# A nanobody against a Methylosinus DUF2293 protein

The target is a DUF2293 domain-containing protein from Methylosinus.

Target sequence: MADSTNLRSTDRSRFKIPQVLKHMRLHHPNCPSKHRGAIVARVAGRAWIEANIGKAVGITMDCYVRHTLTEYEGLLASGMNRDVARKMVKSKVDETIASWAPAPAS

Starting nanobody, numbered sequentially along the chain: QVQLQESGGGLVQAGGSLRLSCAASGRIDDDYIQGWFRKAPGKEREFVAAINLSTGKIYYADSVKGRFAFSRDNAKNTVYLQMNSLKPEDTAVYYCVAFNLFRSSGNGDYRSEYWGQGTQVTVSS

All structures and binding effects described here are computed, not measured.

## The loops around target Lys92 and Met88

Step 1, Asn52Phe+Phe102Tyr, is expected to reduce affinity sharply relative to the starting nanobody, our first reference. In that design, Asn52 in CDR2 hydrogen-bonds to the backbone of target Met88, and Phe102 in CDR3 rests against target Lys92. A phenylalanine side chain cannot supply that bond, while tyrosine adds a hydroxyl that needs room. The variant has no reliable modelled placement, so either could be responsible.

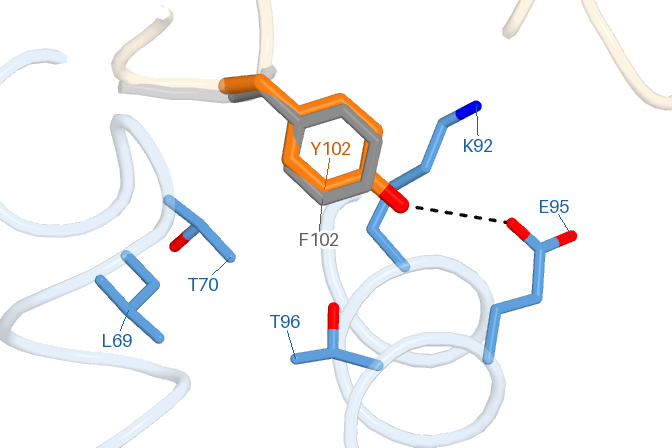
Phe102Tyr near target Leu69, Thr70, Lys92, Glu95 and Thr96, with the old side chain gray, the new one orange and target residues blue. These views use one predicted model apiece and draw its polar contacts as dashes; the discussion ignores those that don't recur across predictions.

Step 2 tries Ile33Met+Leu101Tyr, and predicted affinity decreases steeply. Ile33 in CDR1 and Leu101 in CDR3 both lean on target Met88 in the reference. Leu101 also touches target Lys92 and forms a main-chain hydrogen bond with target Glu71. Longer or bulkier replacements may crowd this shared surface, although the modelled complex is too uncertain to show it.

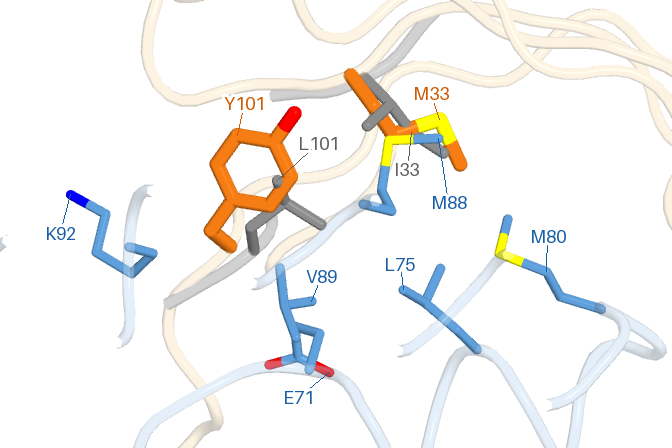
Leu101Tyr and Ile33Met near target Glu71, Leu75, Met88 and Lys92.

In step 3, Asp31Ser+Ser105Glu is predicted to diminish binding. Asp31 in CDR1 forms a salt bridge with target Lys92, whereas the shorter, neutral serine makes no lasting contact. In CDR3, position 105 goes from grazing target Lys34 to lying against target His35, and Leu101 picks up target Leu75. Losing the hold on the lysine plausibly outweighs these gains.

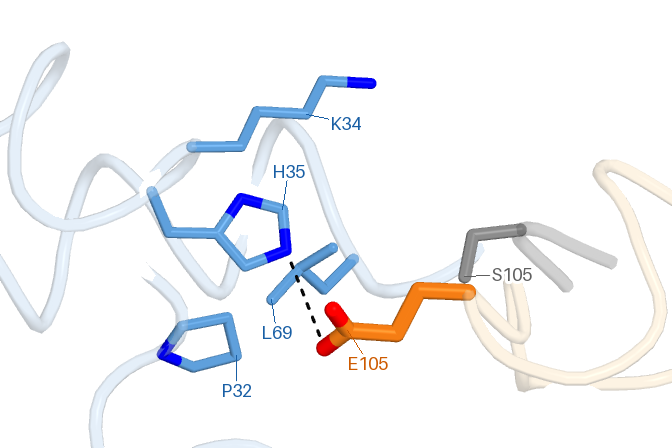
Ser105Glu near target Pro32, Lys34, His35 and Leu69.

With Leu101Tyr+Phe102Tyr in step 4, predicted affinity decreases greatly. Tyr101 gives up target Met88 and lies along target Leu69, Thr70 and Glu71, while Tyr102 comes away from the target. The nanobody also loses Asp31's salt bridge and Arg103's main-chain bond to target Leu69. Tyr101 does form new hydrogen bonds, but the pattern suggests a displaced loop, and new contacts need not repay the ones they replace.

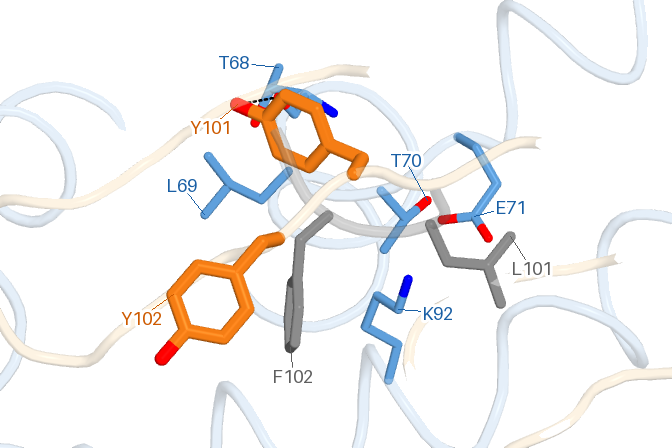
Leu101Tyr and Phe102Tyr near target Thr68 to Glu71 and Lys92, with the old binder laid onto the new pose.

## CDR3 along target Thr68 to Ser78

Step 5 introduces Phe99His+Arg103Phe, which is expected to reduce affinity substantially. Phe99 in CDR3 covers target Leu75 and Ser78. Histidine stays against the leucine and hydrogen-bonds to target Ser78 and the Gly74 backbone, but a polar ring may suit a leucine neighbour poorly. Phe103 keeps contact with target Thr70 and Glu71 yet loses the main-chain bond to target Leu69, probably loosening the loop.

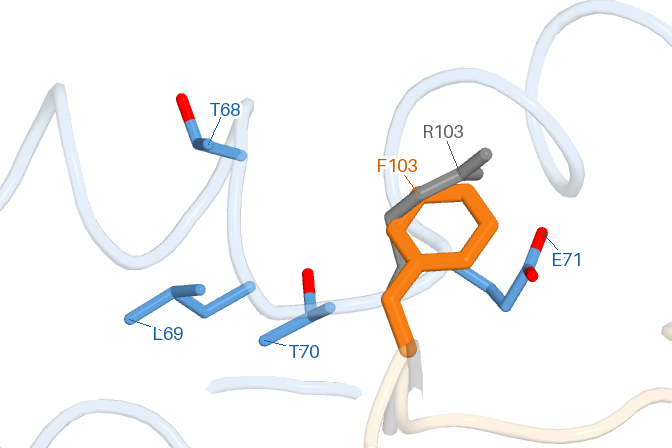
Arg103Phe beside target Thr68, Leu69, Thr70 and Glu71.

For step 6, Ile33Gln+Phe99Gln+Arg103Glu, the prediction is greatly diminished binding. No dependable complex emerges, so only the old contacts can guide us. Polar glutamines replace the nanobody's hydrophobic partners for target Met88 and Leu75, and a negative charge arrives where Arg103 touches the acidic target Glu71. Any of these could be costly.

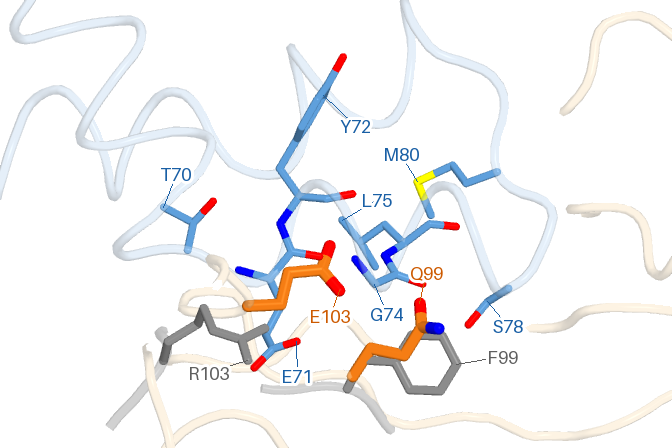
Arg103Glu and Phe99Gln near target Thr70, Glu71, Leu75 and Ser78, with the variant laid onto the earlier design's pose.

Step 7, Asn100Pro+Phe102Pro, brings a large decrease in predicted affinity. Asn100 only brushes target Glu71 and Phe102 contacts target Lys92, but between them lies Leu101, whose main chain bonds to the target. Proline restricts backbone angles and lacks an amide hydrogen, so prolines on both sides could distort this stretch. The variant's position on the target is too uncertain to check.

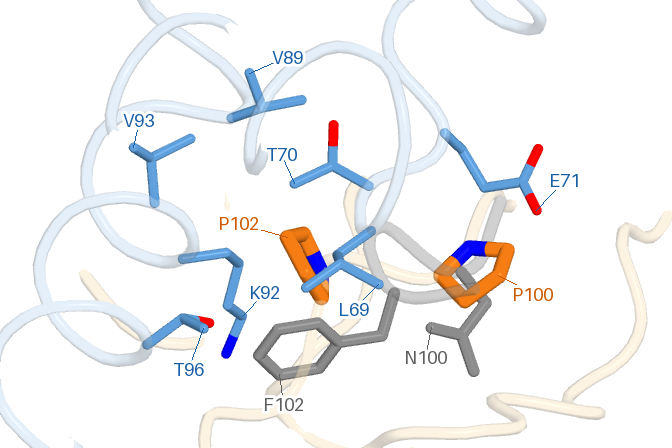
Phe102Pro and Asn100Pro near target Glu71, Val89 and Lys92, with the variant laid onto the earlier design's pose.

In step 8, Asp31Asn+Arg103Ser is expected to enhance affinity, and the variant becomes the reference. Asn31 stays against target Lys92, trading the salt bridge for a hydrogen bond. Ser103 preserves the main-chain bond to target Leu69 and the contacts with Leu69 and Thr70, while releasing target Glu71. The long, flexible arginine thus seems unnecessary for holding this segment, though the gain cannot be assigned to either substitution. One possible liability appears: the nanobody's Glu113 now sits close to the like-charged target Glu71.

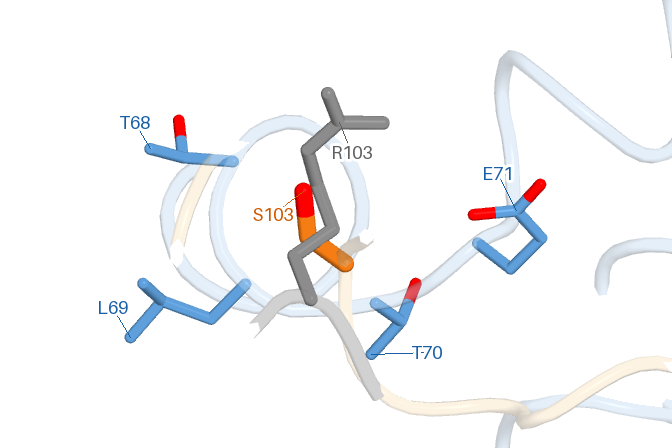
Arg103Ser beside target Thr68, Leu69, Thr70 and Glu71.

## The face formed by target Val84, Lys87 and Met88

Step 9 combines Ile33Phe+Tyr59Leu and is predicted to diminish binding strongly. Phe33 reaches beyond target Met88 to Leu75 and Met80. Leu59 in CDR2 touches the same target residues as the tyrosine, Val84, Lys87 and Met88, while Asn31 lies less closely against target Lys92. The contacts alone explain little. The larger residue at 33 may push the surfaces apart, or leucine may cover the helix less well than a flat ring.

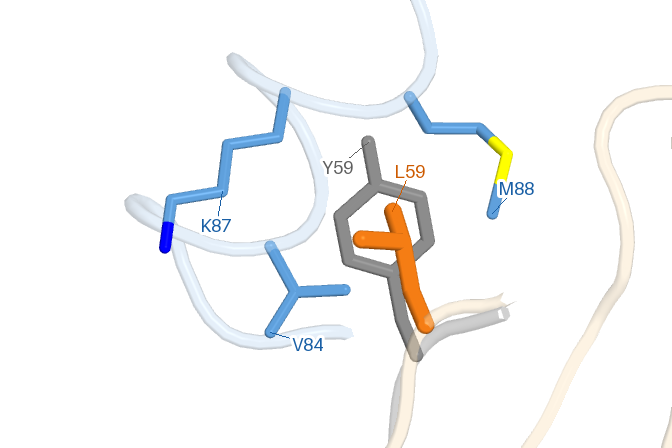
Tyr59Leu against target Val84, Lys87 and Met88.

Predicted affinity after step 10, Asn31Asp+Tyr59Ile, decreases markedly. Asp31 regains its salt bridge to target Lys92, and Ile59 keeps the tyrosine's neighbours. Because the starting design also carries Asp31, and both aliphatic replacements at 59 accompany large losses, suspicion falls on removing the ring. Neither step tests that alone.

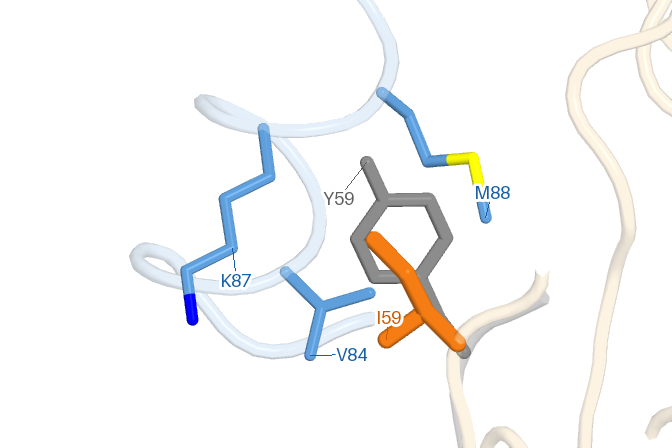
Tyr59Ile against target Val84, Lys87 and Met88.

Step 11, Asn31Tyr+Ile33Val+Leu101Phe, is expected to reduce affinity considerably. Tyr31 lets go of target Lys92, while Val33 still reaches target Met88. Phe101 retains the lysine but loses both Met88 and the main-chain bond to target Glu71. The nanobody's Arg111 gains a salt bridge with that glutamate, apparently too little to offset the lost anchors.

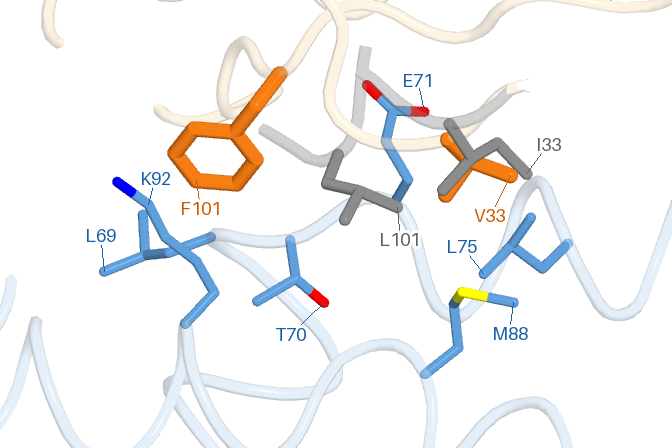
Leu101Phe and Ile33Val near target Glu71, Leu75, Met88 and Lys92, with the old binder laid onto the new pose.

## CDR3 around target Lys34, Leu69 and Glu71

Step 12 makes Ser105Glu+Glu113Gln, and predicted affinity increases, so both substitutions are carried forward. Gln113 in CDR3 is similar in shape to glutamate but is neutral and can donate hydrogen bonds. It replaces the like-charge approach to target Glu71 with bonds to Glu71, Ser78 and the Gly74 backbone.

Glu105, where serine only skimmed target Thr68, forms a salt bridge with target Lys34 and rests on Leu69. Ser103 also gains bonds to the backbone of target Thr68 and Leu69. The same Ser105Glu makes no such bridge in step 3, so its value probably depends on the surrounding residues.

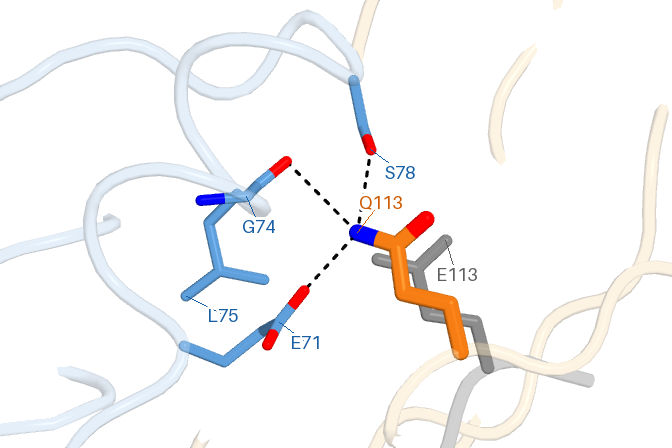
Glu113Gln near target Glu71, Gly74, Leu75 and Ser78.

In step 13, Asn52Ser+Glu105Gly is predicted to diminish binding. Ser52 appears too short to maintain the bond to the target Met88 backbone. Gly105 has no side chain to offer target Lys34 or Leu69, and Ser103 loses the bonds it has just gained. This suggests that Glu105 also helps hold the neighbouring loop in place.

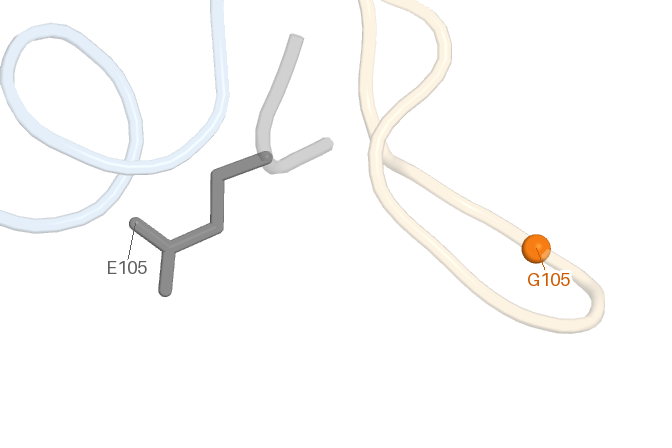
Glu105Gly, with the old binder laid onto the new pose and no target residue close enough to be drawn.

Step 14, Asp30Ser+Phe102Leu+Tyr110Lys, leaves predicted affinity essentially unchanged, and the reference stays. Position 30 in CDR1 only grazes target Lys92 with either residue, and position 110 in CDR3 makes no persistent contact. Leu102 lies against target Lys92 as phenylalanine does, suggesting that a nonpolar side chain suffices here without an aromatic ring.

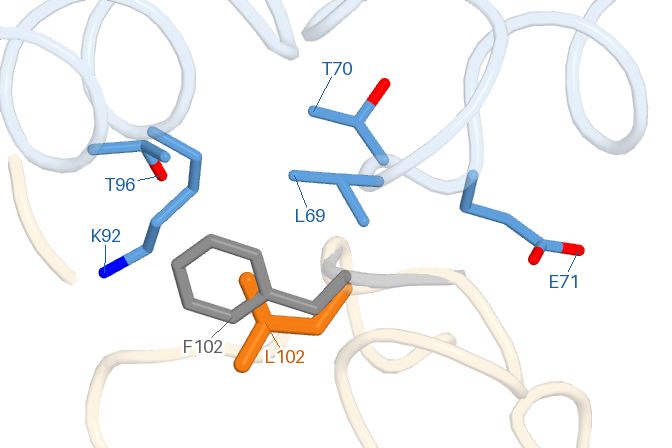
Phe102Leu near target Leu69, Thr70, Glu71, Lys92 and Thr96.

Phe99Ile+Gly106Val+Ser112Thr, in step 15, is predicted to boost binding, giving a new reference. All three lie in CDR3. Ile99 keeps the hydrophobic contact with target Leu75 while giving up Ser78. Val106 settles against target Leu69, which glycine hardly reaches, and Thr112 preserves the hydrogen bond to target Glu71. Ser103 loses its side-chain bond to the target Leu69 backbone but keeps the main-chain one. Better coverage of the leucine is a plausible reason for the gain, and these β-branched residues may also stiffen the loop.

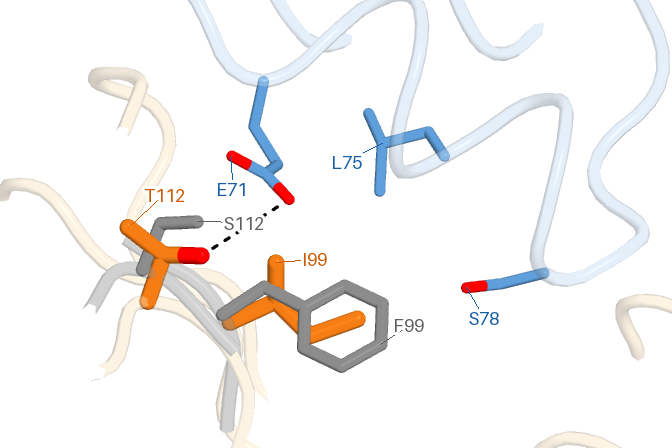
Phe99Ile and Ser112Thr near target Glu71, Leu75 and Ser78.

## Nanobody positions 101 and 103 and their neighbours

Step 16, Asn52Gly+Leu101Phe+Ser104Asp, is expected to reduce affinity severely. Glycine removes the side chain that bonds to the target Met88 backbone, and phenylalanine enlarges the residue wedged against target Met88 and Lys92. Aspartate places a negative charge in CDR3 where Ser104 brushes target Glu71. With no trustworthy model of this complex, these remain candidate explanations.

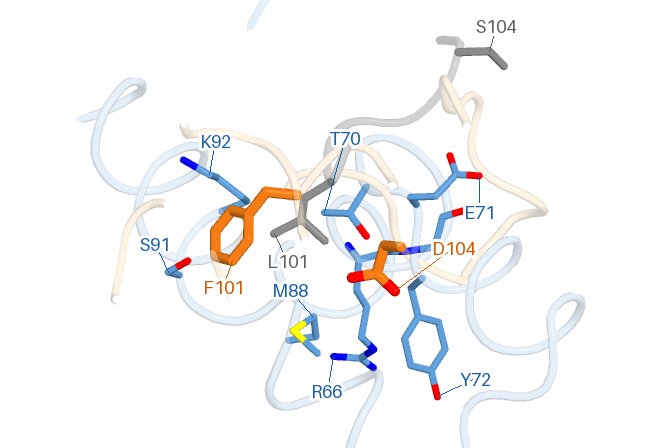
Leu101Phe and Ser104Asp near target His67, Glu71, Met88 and Lys92, with the variant laid onto the earlier design's pose.

With step 17, Leu101Phe+Ser103Arg+Glu105Asp, predicted affinity decreases sharply. This time Phe101 keeps leucine's contacts and adds target Val89, and the nanobody's Asp30 gains a salt bridge with target Lys92. However, Arg103 loses serine's bond to the target Thr68 backbone, and Asp105 disengages from target Lys34 and Leu69. Aspartate has glutamate's charge but is one carbon shorter, so reach may matter as much as charge.

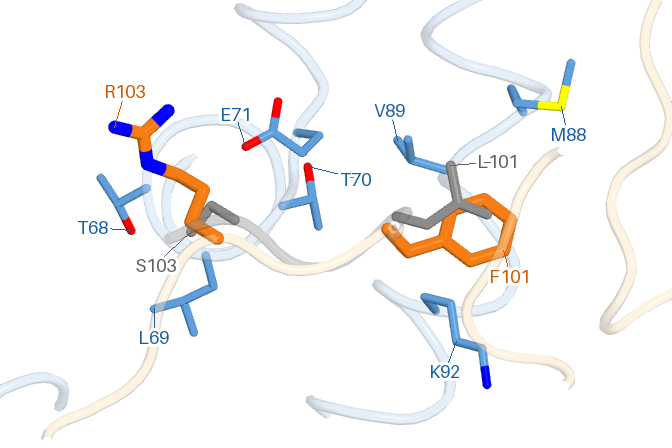
Leu101Phe and Ser103Arg near target Thr68 to Glu71, Met88, Val89 and Lys92.

Step 18 tests Asn31His+Ile33Leu+Ser103Tyr, which is predicted to diminish binding greatly. His31 loses the hydrogen bond to target Lys92, while Leu33 stays on target Met88. Tyr103 exchanges the bond to target Thr68 for bonds to Glu71 and the Thr70 backbone. Meanwhile Glu105 and Val106 both lift off target Leu69, and Leu101 leaves target Lys92. The large ring may gain its own contacts at its neighbours' expense.

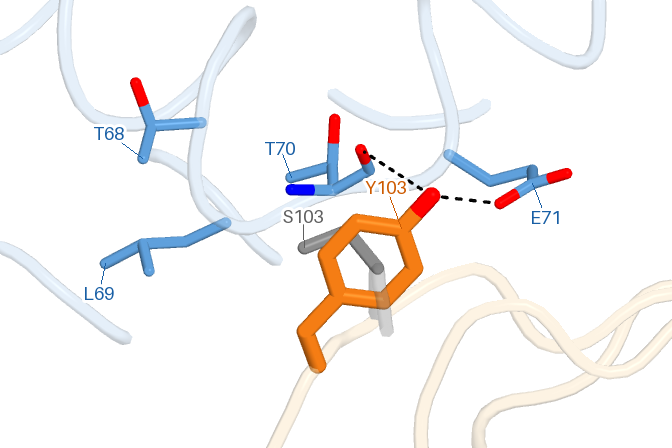
Ser103Tyr beside target Thr68, Leu69, Thr70 and Glu71.

Step 19, Ser103Arg+Thr112Ser, is expected to reduce affinity. Ser112 keeps the bond to target Glu71, and Arg103 adds a salt bridge to that residue. But the bond to the target Thr68 backbone disappears, Val106 leaves target Leu69, and Asn31 and Leu101 no longer sit closely against target Lys92. An attractive charge pair seems unable to repay a poorer fit across the loops.

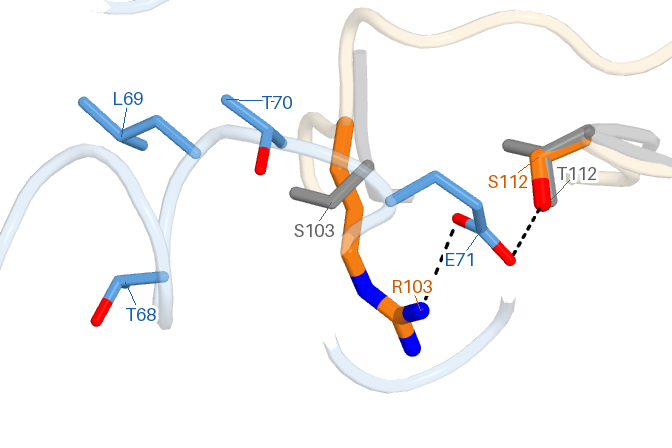
Ser103Arg and Thr112Ser near target Thr68, Leu69, Thr70 and Glu71.

## What the target asks of a binder

The best design is the reference from step 15, carrying Asp31Asn+Phe99Ile+Arg103Ser+Ser105Glu+Gly106Val+Ser112Thr+Glu113Gln. Its interface is modelled with confidence, and its predicted affinity is far higher than that of the starting nanobody.

Final sequence: QVQLQESGGGLVQAGGSLRLSCAASGRIDDNYIQGWFRKAPGKEREFVAAINLSTGKIYYADSVKGRFAFSRDNAKNTVYLQMNSLKPEDTAVYYCVAINLFSSEVNGDYRTQYWGQGTQVTVSS

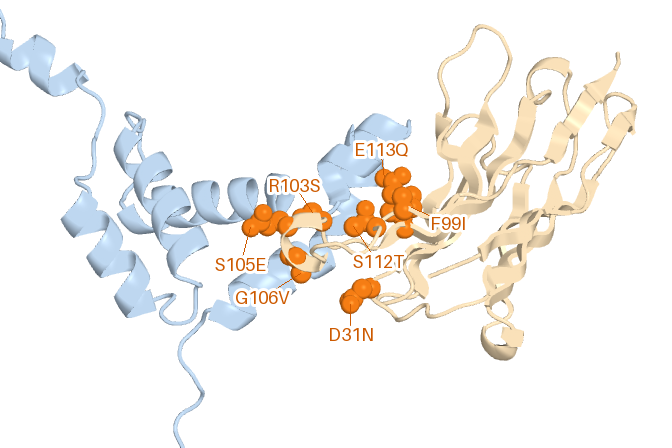
The whole final complex, with the target pale blue, the binder pale orange and the side chains that differ from the start as orange spheres.

Because substitutions always come in groups, individual preferences are inferences. Around target Met88, the predictions favor keeping the nanobody's Ile33, Leu101 and aromatic Tyr59, with Asn52 bonding to the target backbone. Target Lys92 suits a compact hydrogen-bonding partner such as Asn31, together with a nonpolar phenylalanine or leucine at 102. The framework residues Phe37, Arg45, Phe47 and Trp115 collectively cover target Ser78 to Met80 and Val84, but are never varied.

In CDR3, the predictions favor preserving the main-chain bonds from position 101 to target Glu71 and from 103 to target Leu69. They favor a small serine at 103, a glutamate at 105 long enough to reach target Lys34, and the hydrophobic Ile99 and Val106 against target Leu75 and Leu69, respectively. Target Glu71 appears best served by neutral hydrogen-bond donors such as Thr112 and Gln113.

The predictions argue against aromatic rings at 33, 101 or 103, polar residues at 99, prolines flanking 101, shorter side chains at 52 or 105, and acids near target Glu71. An extra salt bridge appears to be worth little if the loops lose their close fit in making it.